The target was AFG2-interacting ribosome maturation factor, from Anura.

Target sequence: MSEKPAFVSVQQSLRKSFDAIEPLHEEWNNTLLECNPHLTSLSNLAEQLQACQRVLFKKTPLSSFINLQEHLRFKLQAAMEFNLEILNQKLSTLQRIRDSVSQVVGSVLYMYETSIEKIGLEAILERSSLCPSIADMLEWLQDIEKHYRNQYLQRKLLLQVCGGHLSDIQALPQSWAKQRDAASSKQQHVEDILLSVSFFRMST

Starting minibinder sequence: MSRKREGGWVWTEEELERIVDKVEAIFSELLDAEGVSPYDKRQILELLREYAREKLRAGAPPDFA

All structures and binding effects here were predicted rather than measured, and may be mistaken.

## Design 1: L47→W

The mutation L47→W, in the binder's second helix, gave a far poorer predicted binder than the start. Leucine had rested against target K75 and L76, whereas the tryptophan variant could not be placed reliably on the target. The large, rigid ring probably did not fit a space suited to leucine. The start remained the incumbent, the best design so far.

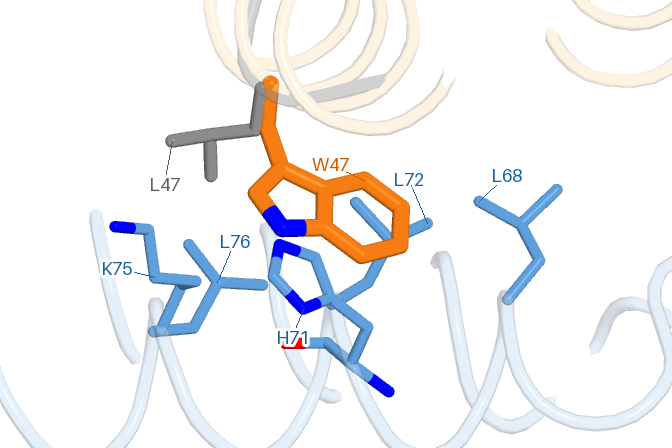
L47→W is shown with the variant laid onto the earlier pose, the old side chain in gray, the new one in orange, and target L68, H71, L72, K75 and L76 in blue. In every panel, a dashed line is a polar contact in that particular model; the text counts only contacts that most of the models share.

## Design 2: F64→M

Predicted binding was weaker with F64→M, in the binder's C-terminal loop. Phenylalanine had lain against target F65, but with methionine the binding arrangement was uncertain. A flexible side chain may be a poor substitute where two aromatic rings meet, even if it is also hydrophobic. Phenylalanine was kept.

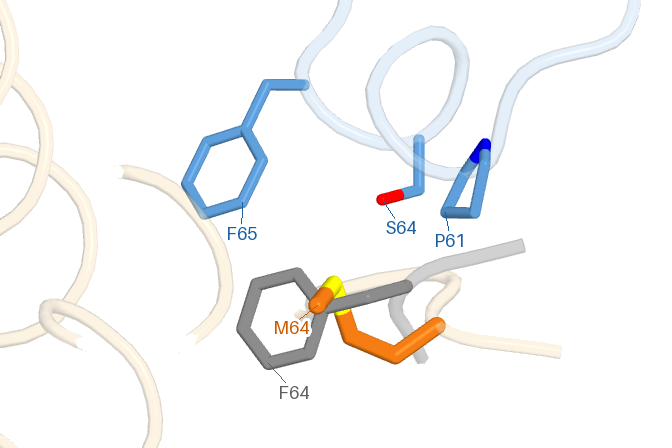
F64→M is shown with target P61, S64 and F65.

## Design 3: D40→N

With D40→N in the second helix, predicted binding was far stronger. Aspartate had hydrogen-bonded to target Q48 but held a negative charge close to the like charge of target E47. Asparagine hydrogen-bonded to target N44, E47 and Q48, and binder S37 gained a backbone hydrogen bond to E47.

Asparagine is about the size of aspartate, but it is neutral and can donate hydrogen bonds, so it likely replaced a repulsion with an attraction. This design became the incumbent.

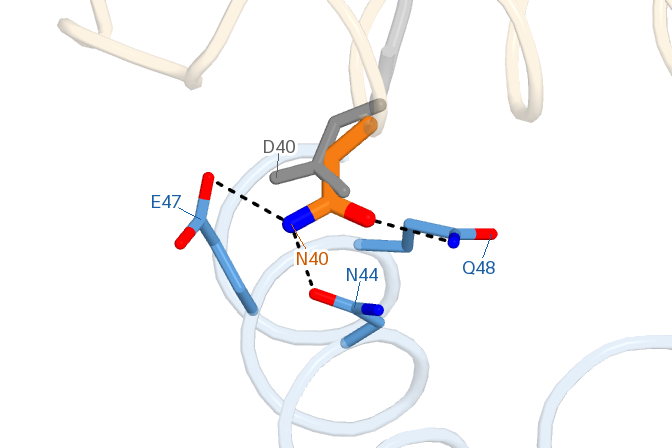
D40→N appears beside target N44, E47 and Q48.

## Design 4: Q43→D

One turn further along that helix, Q43→D produced a poorer predicted binder. Glutamine had leaned against target Q48, and aspartate hydrogen-bonded to it instead. Binder F64 gained contact with target P61, but binder N40 lost its hydrogen bond to target N44. That loss, or the return of negative charge to the region around target E47, may have outweighed the gains. The mutation was dropped.

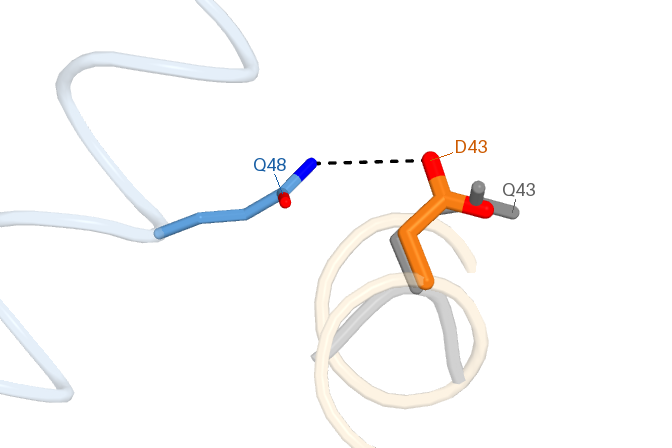
Q43→D is drawn with target Q48.

## Design 5: E34→D

The first-helix mutation E34→D left predicted binding about the same. Glutamate had made a salt bridge and a backbone hydrogen bond with target R54, while the shorter aspartate had no consistent partner. Binder L31 and V36 gained contact with target A51, which may have compensated. The incumbent stayed.

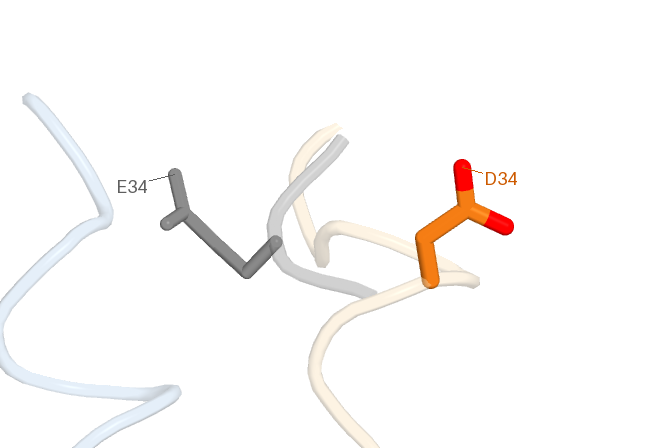
E34→D is shown with the old binder laid onto the new pose and no target residue near enough to draw.

## Design 6: V36→A

In the loop between the binder's helices, V36→A made predicted binding weaker. Both valine and alanine only grazed target E47 and A51, so the contacts did not explain the difference. Branched valine may have helped the loop hold its shape, and it was retained.

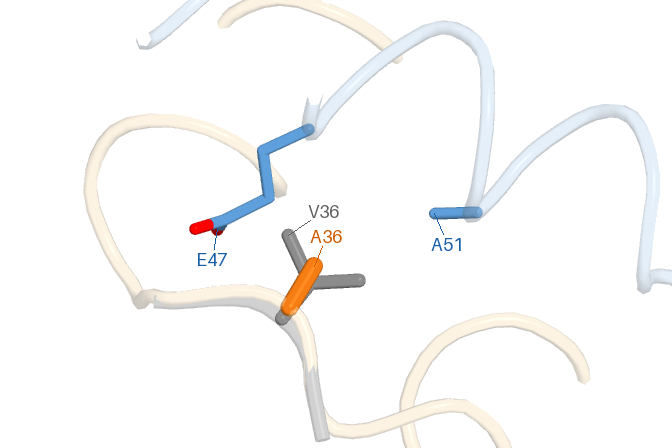
V36→A is shown near target E47 and A51.

## Design 7: N40→T

The design carrying N40→T, in the second helix, was a far poorer predicted binder. Threonine kept a hydrogen bond to target E47 but lost those that asparagine had made to N44 and Q48. Backbone hydrogen bonds from binder E34 to target R54 and from binder S37 to target E47 also disappeared, although binder Y51 gained contact with target N67.

Neutrality alone therefore seemed insufficient here. Asparagine's amide reaches further than threonine's hydroxyl and has separate donor and acceptor atoms, which probably let it link several partners. Asparagine stayed.

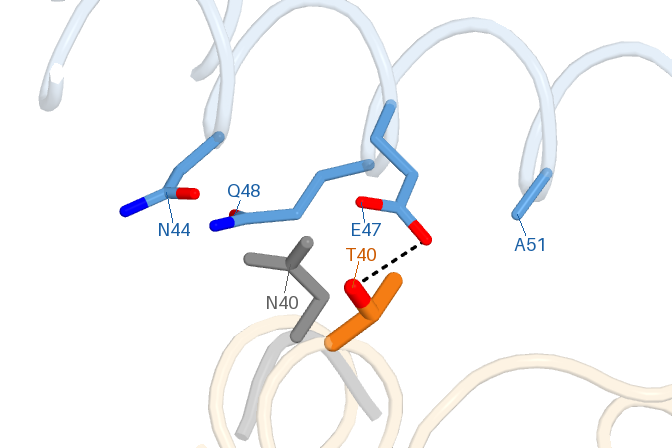
N40→T appears with target N44, E47, Q48 and A51.

## Design 8: Y39→L

Predicted binding weakened with Y39→L, near the start of the second helix. Tyrosine had sat against target N44, which leucine scarcely reached. Binder N40 also lost its hydrogen bond to N44, and binder Q43 traded close packing with target Q48 for a hydrogen bond. The broad ring may have both covered N44 and steadied the neighbouring polar contacts. Tyrosine was kept.

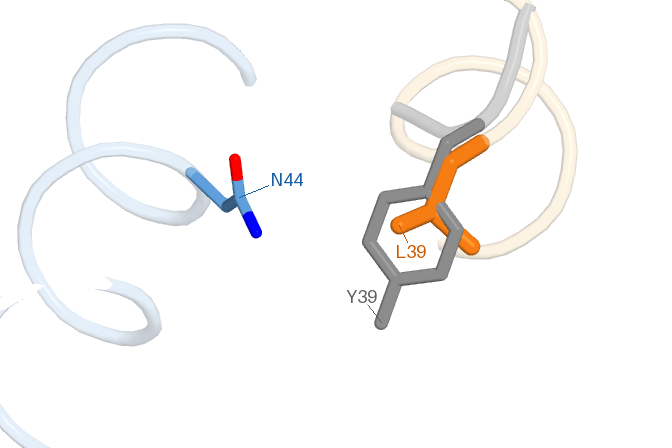
Y39→L is drawn beside target N44.

## Design 9: V23→A

In the first helix, V23→A gave a better predicted binder. Valine had pressed against target L62 and F65, while alanine only brushed them. Binder F64 gained contact with target P61, and binder E34 lost its salt bridge and backbone hydrogen bond to target R54. A smaller side chain may have let the surrounding residues settle more comfortably on this hydrophobic patch. The design became the incumbent, carrying V23→A along with D40→N.

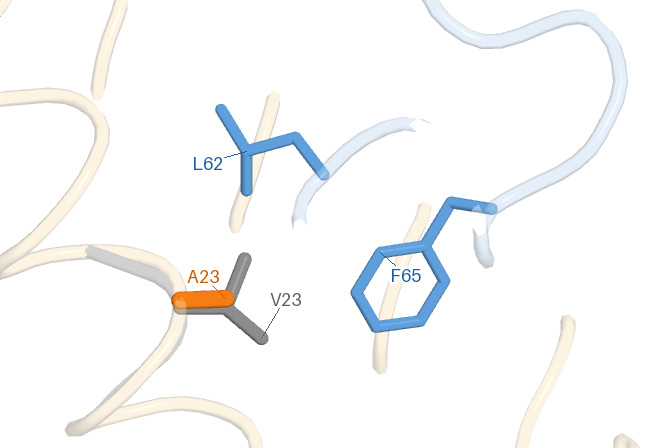
V23→A is shown with target L62 and F65.

## Design 10: L30→F

A poorer predicted binder came from L30→F, also in the first helix. Leucine and phenylalanine both lay against target V55 and T60, so the contacts offered no clear cause. The larger, flatter ring may have matched this target loop less well. The incumbent kept its leucine.

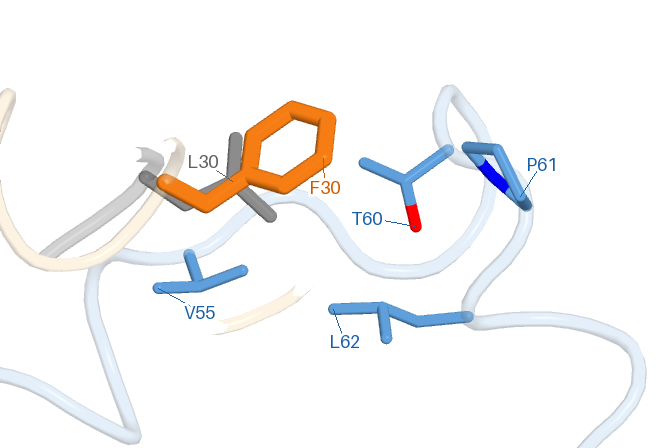
L30→F appears with target V55, T60, P61 and L62.

## Design 11: I44→L

Predicted binding was essentially unchanged by I44→L in the second helix. Leucine met target Q48 and C52 as isoleucine had, although binder F27 lost contact with target V55. The site seemed to tolerate different branching in a side chain of the same size. The mutation was not carried forward.

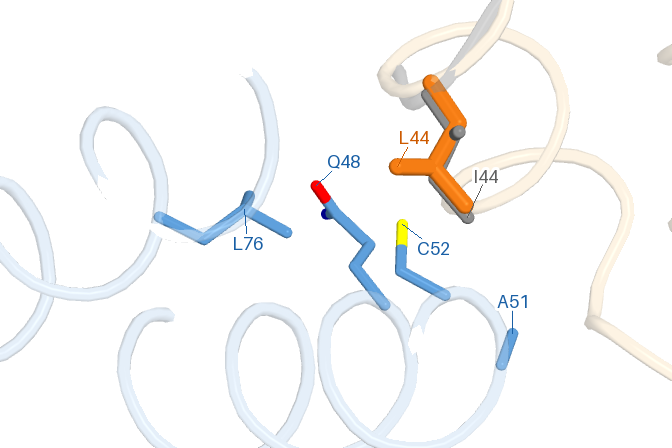
I44→L is drawn with target Q48, A51, C52 and L76.

## Design 12: P61→K

The mutation P61→K, in the binder's C-terminal loop, made predicted binding stronger. Neither proline nor lysine made lasting contact with the target, but their neighbours' contacts changed. Binder P62 came to rest on target F65, and binder D63 gained backbone and side-chain hydrogen bonds to target S64.

Proline restricts the backbone, so replacing it may have freed the tail to lie along the target. This design became the incumbent, with D40→N and V23→A still in place.

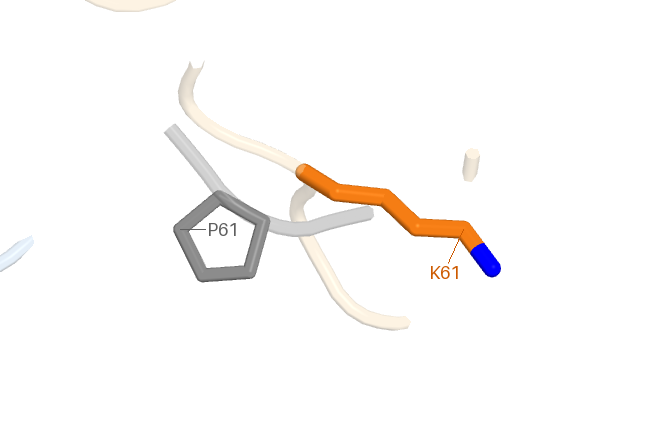
Binder mutation P61→K is shown with no target residue close enough to draw.

## Design 13: A23→W

Back in the first helix, A23→W yielded a poorer predicted binder. Tryptophan made fuller contact with target L62 and F65 than alanine had, but binder P62 lost contact with F65 and binder D63 lost its hydrogen bonds to target S64. Since valine had also fared worse than alanine, bulk here probably competed with the binder's tail for room on the target. Alanine remained.

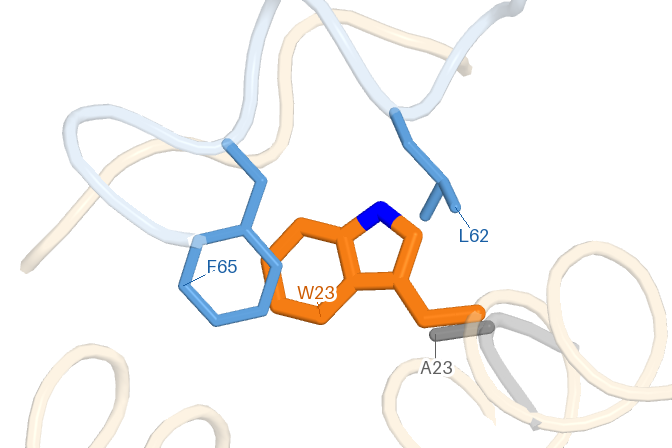
A23→W appears beside target L62 and F65.

## Design 14: I44→T

With I44→T in the second helix, predicted binding stayed about level. The smaller, polar threonine only skimmed target Q48 and C52, where isoleucine had fitted closely. Contacts of binder F27 with target V55 and of binder Q43 with target Q48 were also lost. Together with the leucine result, this suggested that snug packing at binder position 44 mattered little. The incumbent was retained.

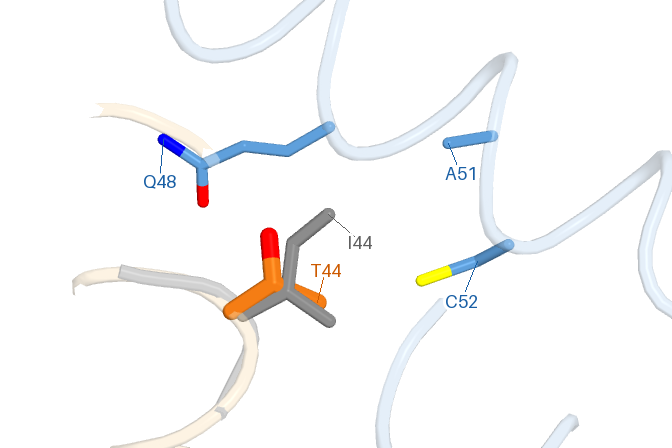
I44→T is shown with target Q48, A51 and C52.

## Design 15: E34→D

Repeated in the first helix of the newer incumbent, E34→D again made little difference to predicted binding. This time aspartate preserved the salt bridge to target R54, while its packing shifted from R54 to target A51, which binder V36 also reached. Since aspartate had been tolerated both with and without the salt bridge, that pairing probably contributed little. Glutamate was kept.

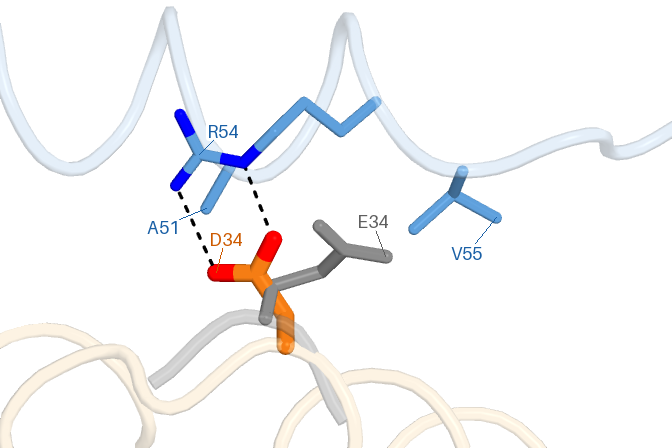
E34→D is drawn with target A51, R54 and V55.

## The final design

Design 12 was the best overall. It combined D40→N, V23→A and P61→K and was a far better predicted binder than the start, with a confidently modelled interface.

Final sequence: MSRKREGGWVWTEEELERIVDKAEAIFSELLDAEGVSPYNKRQILELLREYAREKLRAGAKPDFA

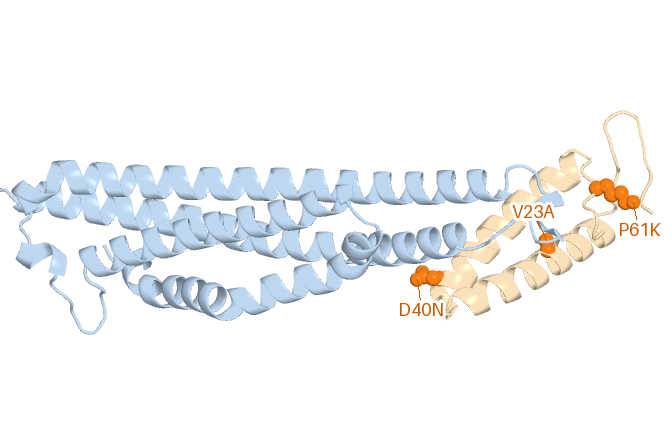
The whole final complex is shown with the target in pale blue, the binder in pale orange, and the side chains that differ from the start as orange spheres.

## What the predictions favored

The predictions favored a hydrophobic face beside a small polar network. In the binder's first helix, I26, F27 and L30 covered target V55, F57, T60, P61, L62 and L72. In the second, binder L47, L48 and Y51 met target F65, L68, H71, L72 and L76. Of these binder positions, only 30 and 47 were varied, and both preferred leucine to the larger aromatic tried.

Opposite target N44, E47 and Q48, the strongest preference was for asparagine at binder position 40, a neutral amide able to both donate and accept hydrogen bonds. Nearby in the binder, tyrosine was favored at 39, glutamine at 43 and valine at 36. Around target P61, S64 and F65, the predictions favored a closely fitting binder tail with an aromatic F64, apparently helped by a small alanine at 23 and by lysine in place of proline at 61. Binder positions 34 and 44 tolerated the mutations tried.

By these predictions, the things to avoid in the binder were aspartate at 40 or 43, threonine at 40, bulky rings at 23, 30 or 47, trimming the valine at 36, and giving up the aromatic side chains at 39 or 64.